Client: The target is a phosphohydrolase from Bacteroidota, or possibly one domain of it: MQTENLHTPRCIRTFTGQYVNVFQPDPETINIQDIAHHLSMQCRFGGALPEHYSVAQHSFHVSEMVDPKHRLAALLHDASEAYLVDVPSPVKKELRDYRHIEDGLMRVIAQKFGFQYPFVPEVHAADQQLLLQEWDCLMLGNWQNWKHTIMFCQPGNAKRWFLKQFESLTK

The starting binder is a nanobody: QVQLQESGGGLVQAGGSLRLSCAASGSDSRLGLVGWYRQAPGKQRELVAVIFDDVGNYADSVKGRFTISRDNAKNTVYLQMDSLRPEDTAVYYCNARFRDSSGEEYWGQGTQVTVSS

Co-folded model of the target and the binder:
Amino acid sequence: MQTENLHTPRCIRTFTGQYVNVFQPDPETINIQDIAHHLSMQCRFGGALPEHYSVAQHSFHVSEMVDPKHRLAALLHDASEAYLVDVPSPVKKELRDYRHIEDGLMRVIAQKFGFQYPFVPEVHAADQQLLLQEWDCLMLGNWQNWKHTIMFCQPGNAKRWFLKQFESLTK
Amino acid sequence: QVQLQESGGGLVQAGGSLRLSCAASGSDSRLGLVGWYRQAPGKQRELVAVIFDDVGNYADSVKGRFTISRDNAKNTVYLQMDSLRPEDTAVYYCNARFRDSSGEEYWGQGTQVTVSS
């Protein structure tokens, strides 16, 4: 029986009220509503873009860039960030323990939702292609080169698109 | 052999309304992500509205005046345009991806909307 406690050891309290131990994740505490909500509230590039551009929006776009058989993996490729928050690559490369925790959490998520991890090359390629477009168009302001739909989707709509995509892929 | 056909364009007075339709044919595939774009002479093509499932997103310039919707039984997407202004004058294009595609986009040929003052 879980009592509400700010200092619950080794756990993060989620949007739906789950206490998730990110060091030894229990799949029963992981759910798609928390993932979609948390990712929609987190901005790419640490918030450095001129408007709200969420990890949820990013994940939706990556999922639209791959073969349908890889779409679930692409949609959830950053799902661990719902709990661990994205750390910029230059810093993450120096944080071995963070990478180990992230890997372990992602394996539990992949097993729970039924997608391949580690990711196939196609998922990585799509993620890299979108990163280049985000950099050129959203960070550097070359908006005319943006090849996706809306550039800046509000958190609520990004969450809804993410969830609708997930529902379509798991039925 | 997949085709997107826009319809519903025409000439209308400022303050009036039009309903554009984008219908898919030549495939059993359901429409997935569908957007309406417009291009005025001498300007770049711009996104107007986009829908995934039953959730629409809009450009700021049309929010509150335009509504995007879909009819899955007819495999058709609509753009209801109310309170039209002369600056809405453009060729309107439908762009779609199908649920079973891997990112391939299809474009319609465009329908002219002209709003007179």

Where does it sit?

Consultant: On a largely helical patch of the target, including Phe60, Glu64, Arg71 and the helix from Asn157 to Leu169, with loop residues Lys147 to Ile150 alongside. The nanobody reaches it through its three CDR loops and framework residue Leu47. Numbering is sequential along each chain and follows no antibody scheme. All the structures and binding changes here are computed by a model, with nothing measured at the bench.

Client: What does R99M, in the binder's CDR3, do?

Consultant: Predicted binding is greatly reduced. Arg99 hydrogen-bonds to the target's Gln165 and Ser168, and methionine, though long and flexible, has no comparable donor. A backbone hydrogen bond to the target's Arg71 survives, and the binder's Gly103 gains one with Glu64. Removing the positive charge near Arg71 might look attractive, but the lost polar contacts seem to matter more. The starting design remains the running best.

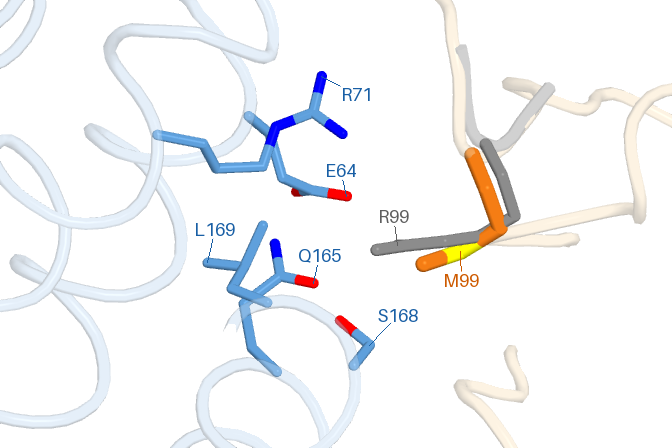
R99M beside the target's Glu64, Arg71, Gln165 and Ser168, with the old side chain gray, the new one orange and target residues blue. Throughout, dashed lines are the polar contacts of just the one model drawn; the text counts only contacts that most of the models share.

Client: And R99P, at the same position?

Consultant: That is predicted to be strongly deleterious, and the model cannot place the variant with confidence. Proline lacks arginine's reach toward the target's Gln165 and Ser168. It also has no backbone NH and restricts the chain, which could distort CDR3. We keep arginine.

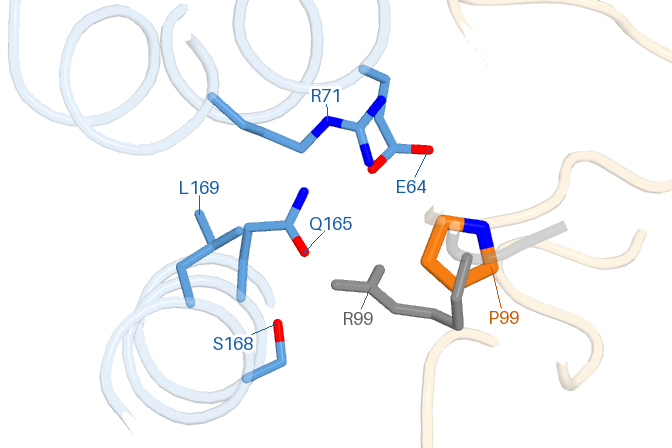
R99P with the target's Glu64, Arg71, Gln165 and Ser168.

Client: What about V55Q+R97N, which changes CDR2 and CDR3 together?

Consultant: The pair is far less likely to bind, by the model, and is dropped. The binder's Val55 rests against the target's Arg160 and Trp161, with a backbone hydrogen bond to the latter, while Arg97 only grazes Glu64, Lys147 and His148. Putting a polar amide on that tryptophan is a plausible cause, but with two replacements and no reliable pose, neither can be singled out.

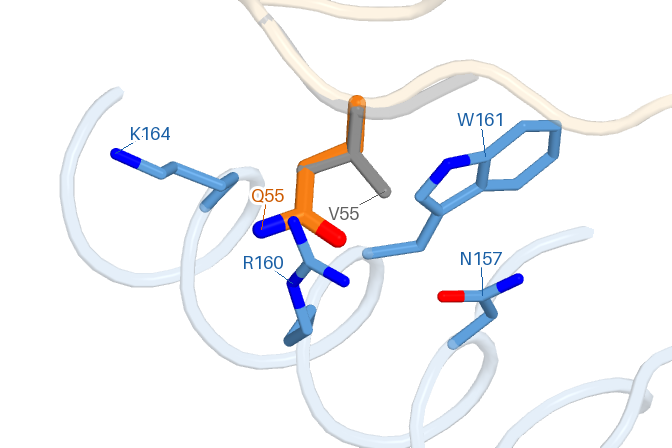
V55Q, laid onto the earlier design's pose, with the target's Asn157, Arg160, Trp161 and Lys164.

Client: Suppose the step is V55S alone.

Consultant: It is expected to hurt badly. No dependable pose emerges, so I can only reason from what valine does. Its methyl groups cover part of the target's Trp161 and Arg160, where a small, polar serine would offer little hydrophobic surface. Val55 stays.

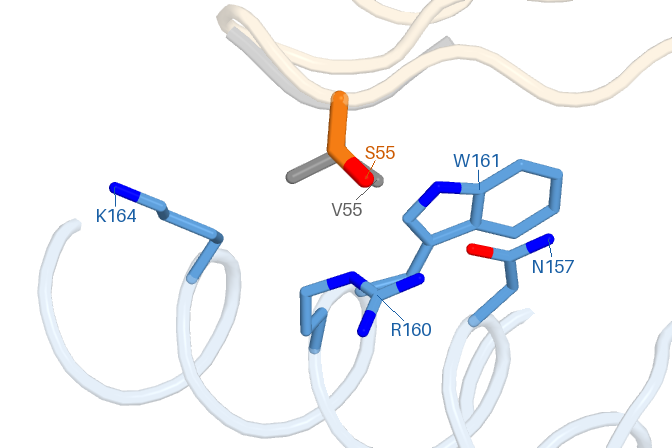
V55S with the target's Asn157, Arg160, Trp161 and Lys164.

Client: How does S102A, in CDR3, fare?

Consultant: Predicted binding is improved, making this the running best. Ser102 lies at the rim, brushing the target's Glu64 to Pro68 stretch and Arg71. Alanine is just as lightly engaged, so the contacts do not explain the gain. Perhaps a methyl group suits the neighborhood of the target's Val66 better than a hydroxyl with no steady partner.

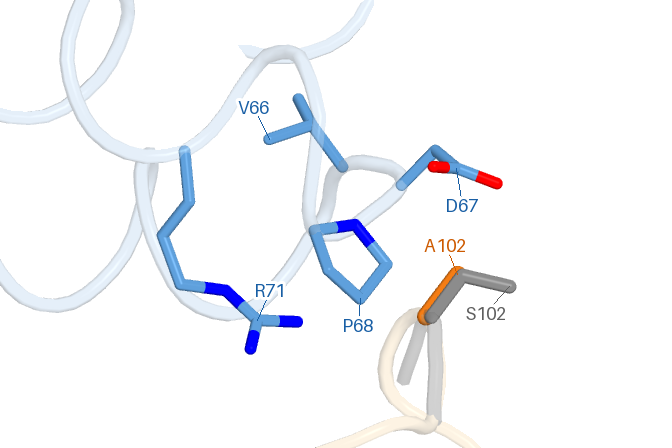
S102A with the target's Val66, Asp67, Pro68 and Arg71.

Client: On that background, what comes of D53E+S101Q, in CDR2 and CDR3?

Consultant: Together they are predicted to be beneficial, and both join the running best. The binder's Glu53 still leans on the target's Lys164, though it loses the salt bridge that aspartate makes. Gln101 keeps serine's backbone hydrogen bond to the target's Arg71. The gains appear elsewhere: the binder's Arg99 forms a salt bridge with Glu64, and Ala102 settles against Val66. That suggests CDR3 seats better, although I cannot say which replacement is responsible.

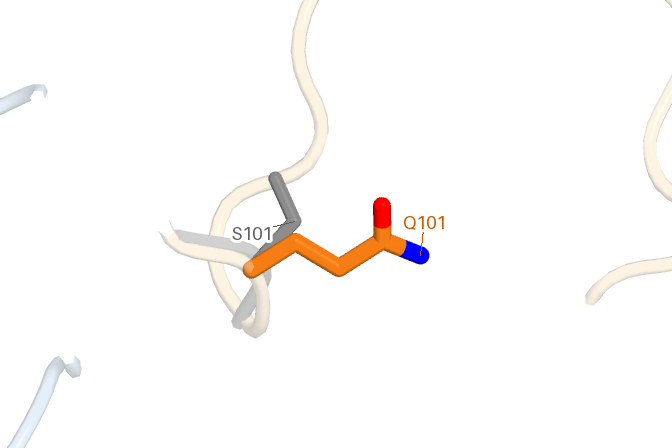
S101Q, with no target residue close enough to be drawn.

Client: What happens with V55L in CDR2?

Consultant: Predicted binding is reduced, so valine is retained. Leucine touches the same target residues that valine does in the running best, Arg160, Trp161 and Lys164, but the backbone hydrogen bond to Trp161 disappears. The binder's Leu47 also loses its packing on Ile150, and Asn57 its packing on Asn157. I infer that being hydrophobic is not enough, and that the longer side chain nudges this face of the nanobody out of place.

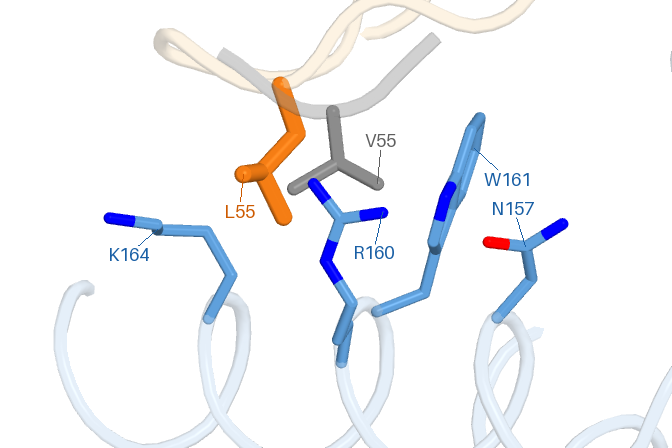
V55L with the target's Asn157, Arg160, Trp161 and Lys164.

Client: And F52M, in the same loop?

Consultant: By the model, that variant is much less likely to bind, and its position on the target is uncertain. The binder's Phe52 nestles among the target's Phe60, Trp161, Lys164 and Gln165. A flat, rigid ring probably fills this partly aromatic site in a way that a thin, flexible methionine cannot. Phenylalanine stays.

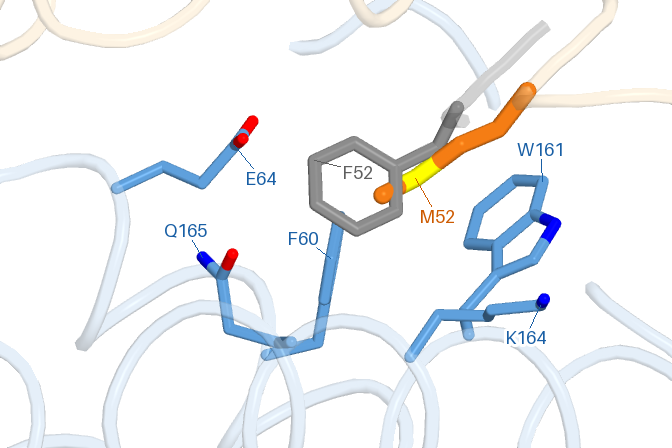
F52M with the target's Phe60, Glu64, Trp161, Lys164 and Gln165.

Client: How about an aromatic ring in CDR2, with V55Y?

Consultant: Predicted binding is sharply reduced, with no trustworthy pose, and the replacement is discarded. Tyrosine is probably too bulky for valine's place against the target's Arg160, Trp161 and Lys164. Taken with serine and leucine, this suggests the position needs both a nonpolar surface and a compact shape.

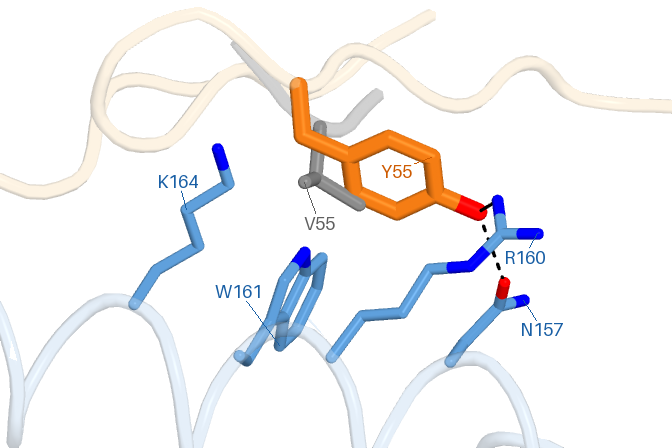
V55Y with the target's Asn157, Arg160, Trp161 and Lys164.

Client: What does R30I do in CDR1?

Consultant: It is expected to hurt, and Arg30 is kept. Neither arginine nor isoleucine has a lasting contact with the target here. Yet the binder's Arg99 loses its salt bridge with the target's Glu64 and is no longer close to Arg71. The effect may be indirect, through the way CDR1 supports CDR3, but the local contacts offer no explanation.

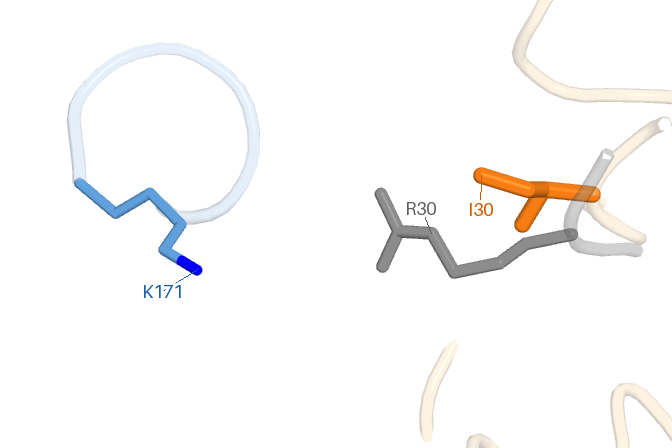
R30I with the target's Lys171.

Client: And V50R, at the start of CDR2?

Consultant: The model predicts it to be severely deleterious. The binder's Val50 sits against the target's Thr149 and Trp161, within the hydrophobic part of the interface. Arginine would have to fit a long side chain there and probably bury a charge. That is an inference, since the variant finds no convincing placement. The running best keeps valine.

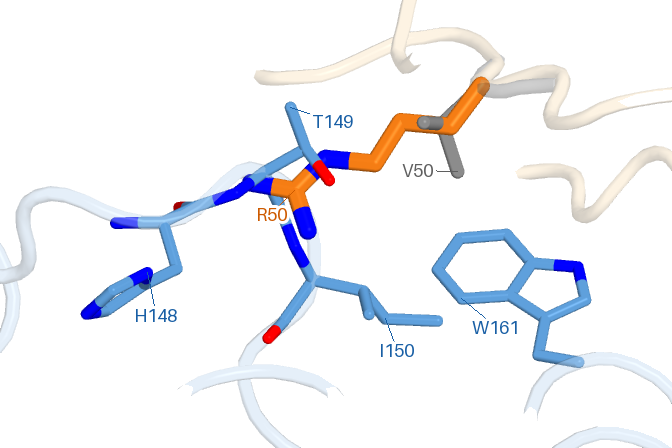
V50R, laid onto the earlier design's pose, with the target's His148, Thr149, Ile150 and Trp161.

Client: What about F52L+R99I, across CDR2 and CDR3?

Consultant: Predicted binding is heavily reduced, and neither is carried forward. The model leaves the pose unresolved. Leucine removes the ring that meets the target's Phe60 and Trp161, while isoleucine cannot reproduce Arg99's polar links to Glu64, Gln165 and Ser168. Other single replacements at each position already fare poorly, so either could be enough, but this step does not separate them.

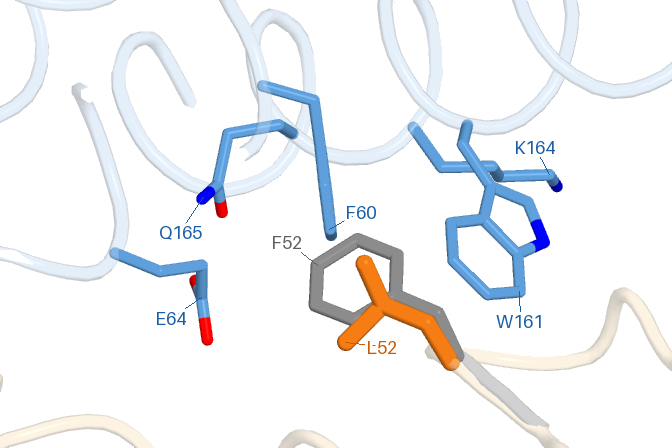
F52L, laid onto the earlier design's pose, with the target's Phe60, Glu64, Trp161, Lys164 and Gln165.

Client: How does E105Q, in CDR3, turn out?

Consultant: It is expected to help, and it enters the running best. Glu105 only skims the target's Lys147 and His148, whereas glutamine hydrogen-bonds to the backbone of Lys147. An amide can donate to a backbone carbonyl, which a charged carboxylate cannot. The binder's Arg97 also gains a salt bridge with the target's Glu64, perhaps because a competing negative charge has left its own loop.

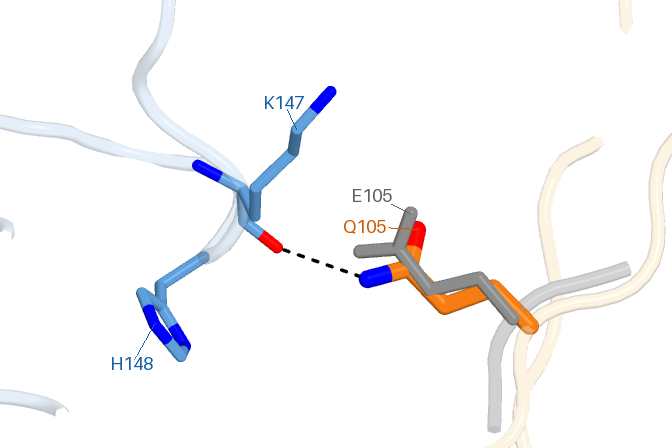
E105Q with the target's Lys147 and His148.

Client: With that in place, what does R99G do?

Consultant: It makes the nanobody far less likely to bind, by the model. Glycine preserves the backbone hydrogen bond to the target's Arg71 but gives up the links to Glu64, Gln165 and Ser168. The binder's Arg97 loses its salt bridge too, and Asn57 slips off Trp161. New contacts, from the binder's Leu33 to Glu64 and from Tyr37 to the Thr149 backbone, evidently do not compensate. As with methionine, holding on to Arg71 seems insufficient, so Arg99 stays.

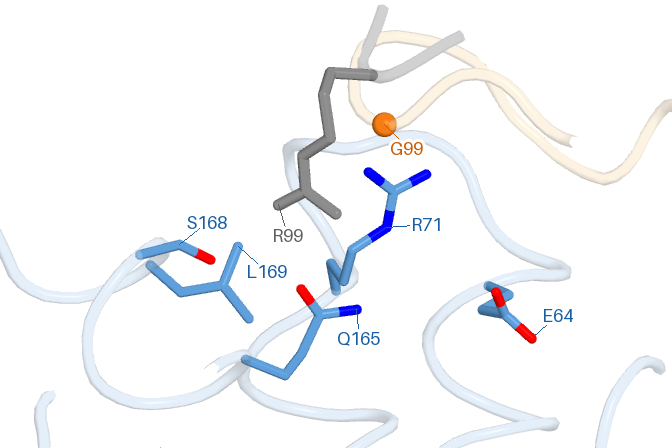
R99G with the target's Glu64, Arg71, Gln165 and Ser168.

Client: And L33V, in CDR1?

Consultant: Predicted binding is essentially unchanged. Valine meets the same target residues as leucine: Phe60, Thr149 and Trp161. Around it, the binder's Arg97 gains packing on Glu64, while Leu47 loses Thr149, Asn57 loses Trp161 and Arg99 loses its salt bridge. The site appears to tolerate a smaller hydrophobic residue, but without a gain, Leu33 is kept.

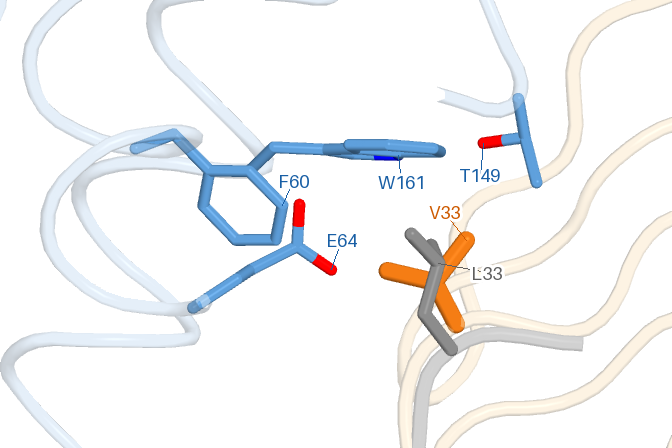
L33V with the target's Phe60, Glu64, Thr149 and Trp161.

Client: Which design is best overall?

Consultant: The one carrying D53E+S101Q+S102A+E105Q. Its predicted binding is greatly improved over the start, and the model is confident of its interface. Its sequence is: QVQLQESGGGLVQAGGSLRLSCAASGSDSRLGLVGWYRQAPGKQRELVAVIFEDVGNYADSVKGRFTISRDNAKNTVYLQMDSLRPEDTAVYYCNARFRDQAGEQYWGQGTQVTVSS

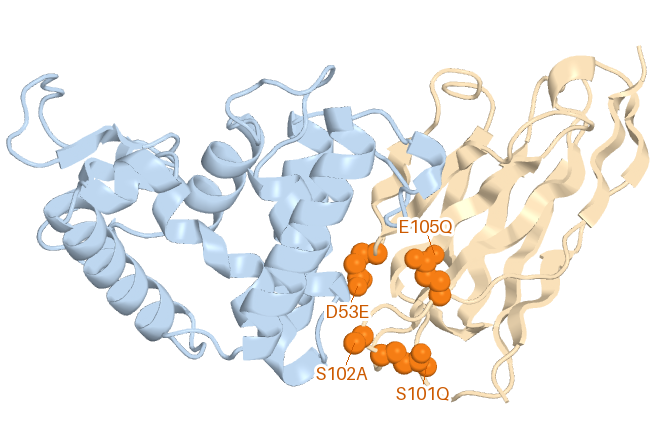
The whole final complex, with the target pale blue, the binder pale orange and the side chains that differ from the start as orange spheres.

Client: So what does this target want from a binder?

Consultant: The predictions favor a closely fitted hydrophobic cover for the target's Trp161, Phe60 and Thr149. On the binder, that means an aromatic ring at 52, compact valines at 50 and 55, and leucine or valine at 33. Leu47 and Asn57 border this core, and Asp54 pairs with the target's Lys164.

Beside the core, they favor arginine at binder position 99, reaching the target's Gln165, Ser168 and Glu64, with Arg97 also engaging Glu64. The modelled gains come from modest changes at the rim: alanine at 102 near the target's Val66, a neutral amide at 105 for the Lys147 backbone, and Glu53 with Gln101 as a pair.

They argue against a polar or larger residue at 55, a long charged one at 50, and giving up the ring at 52 or the arginine at 99. Even Arg30, with no steady target contact, should not be assumed free to change.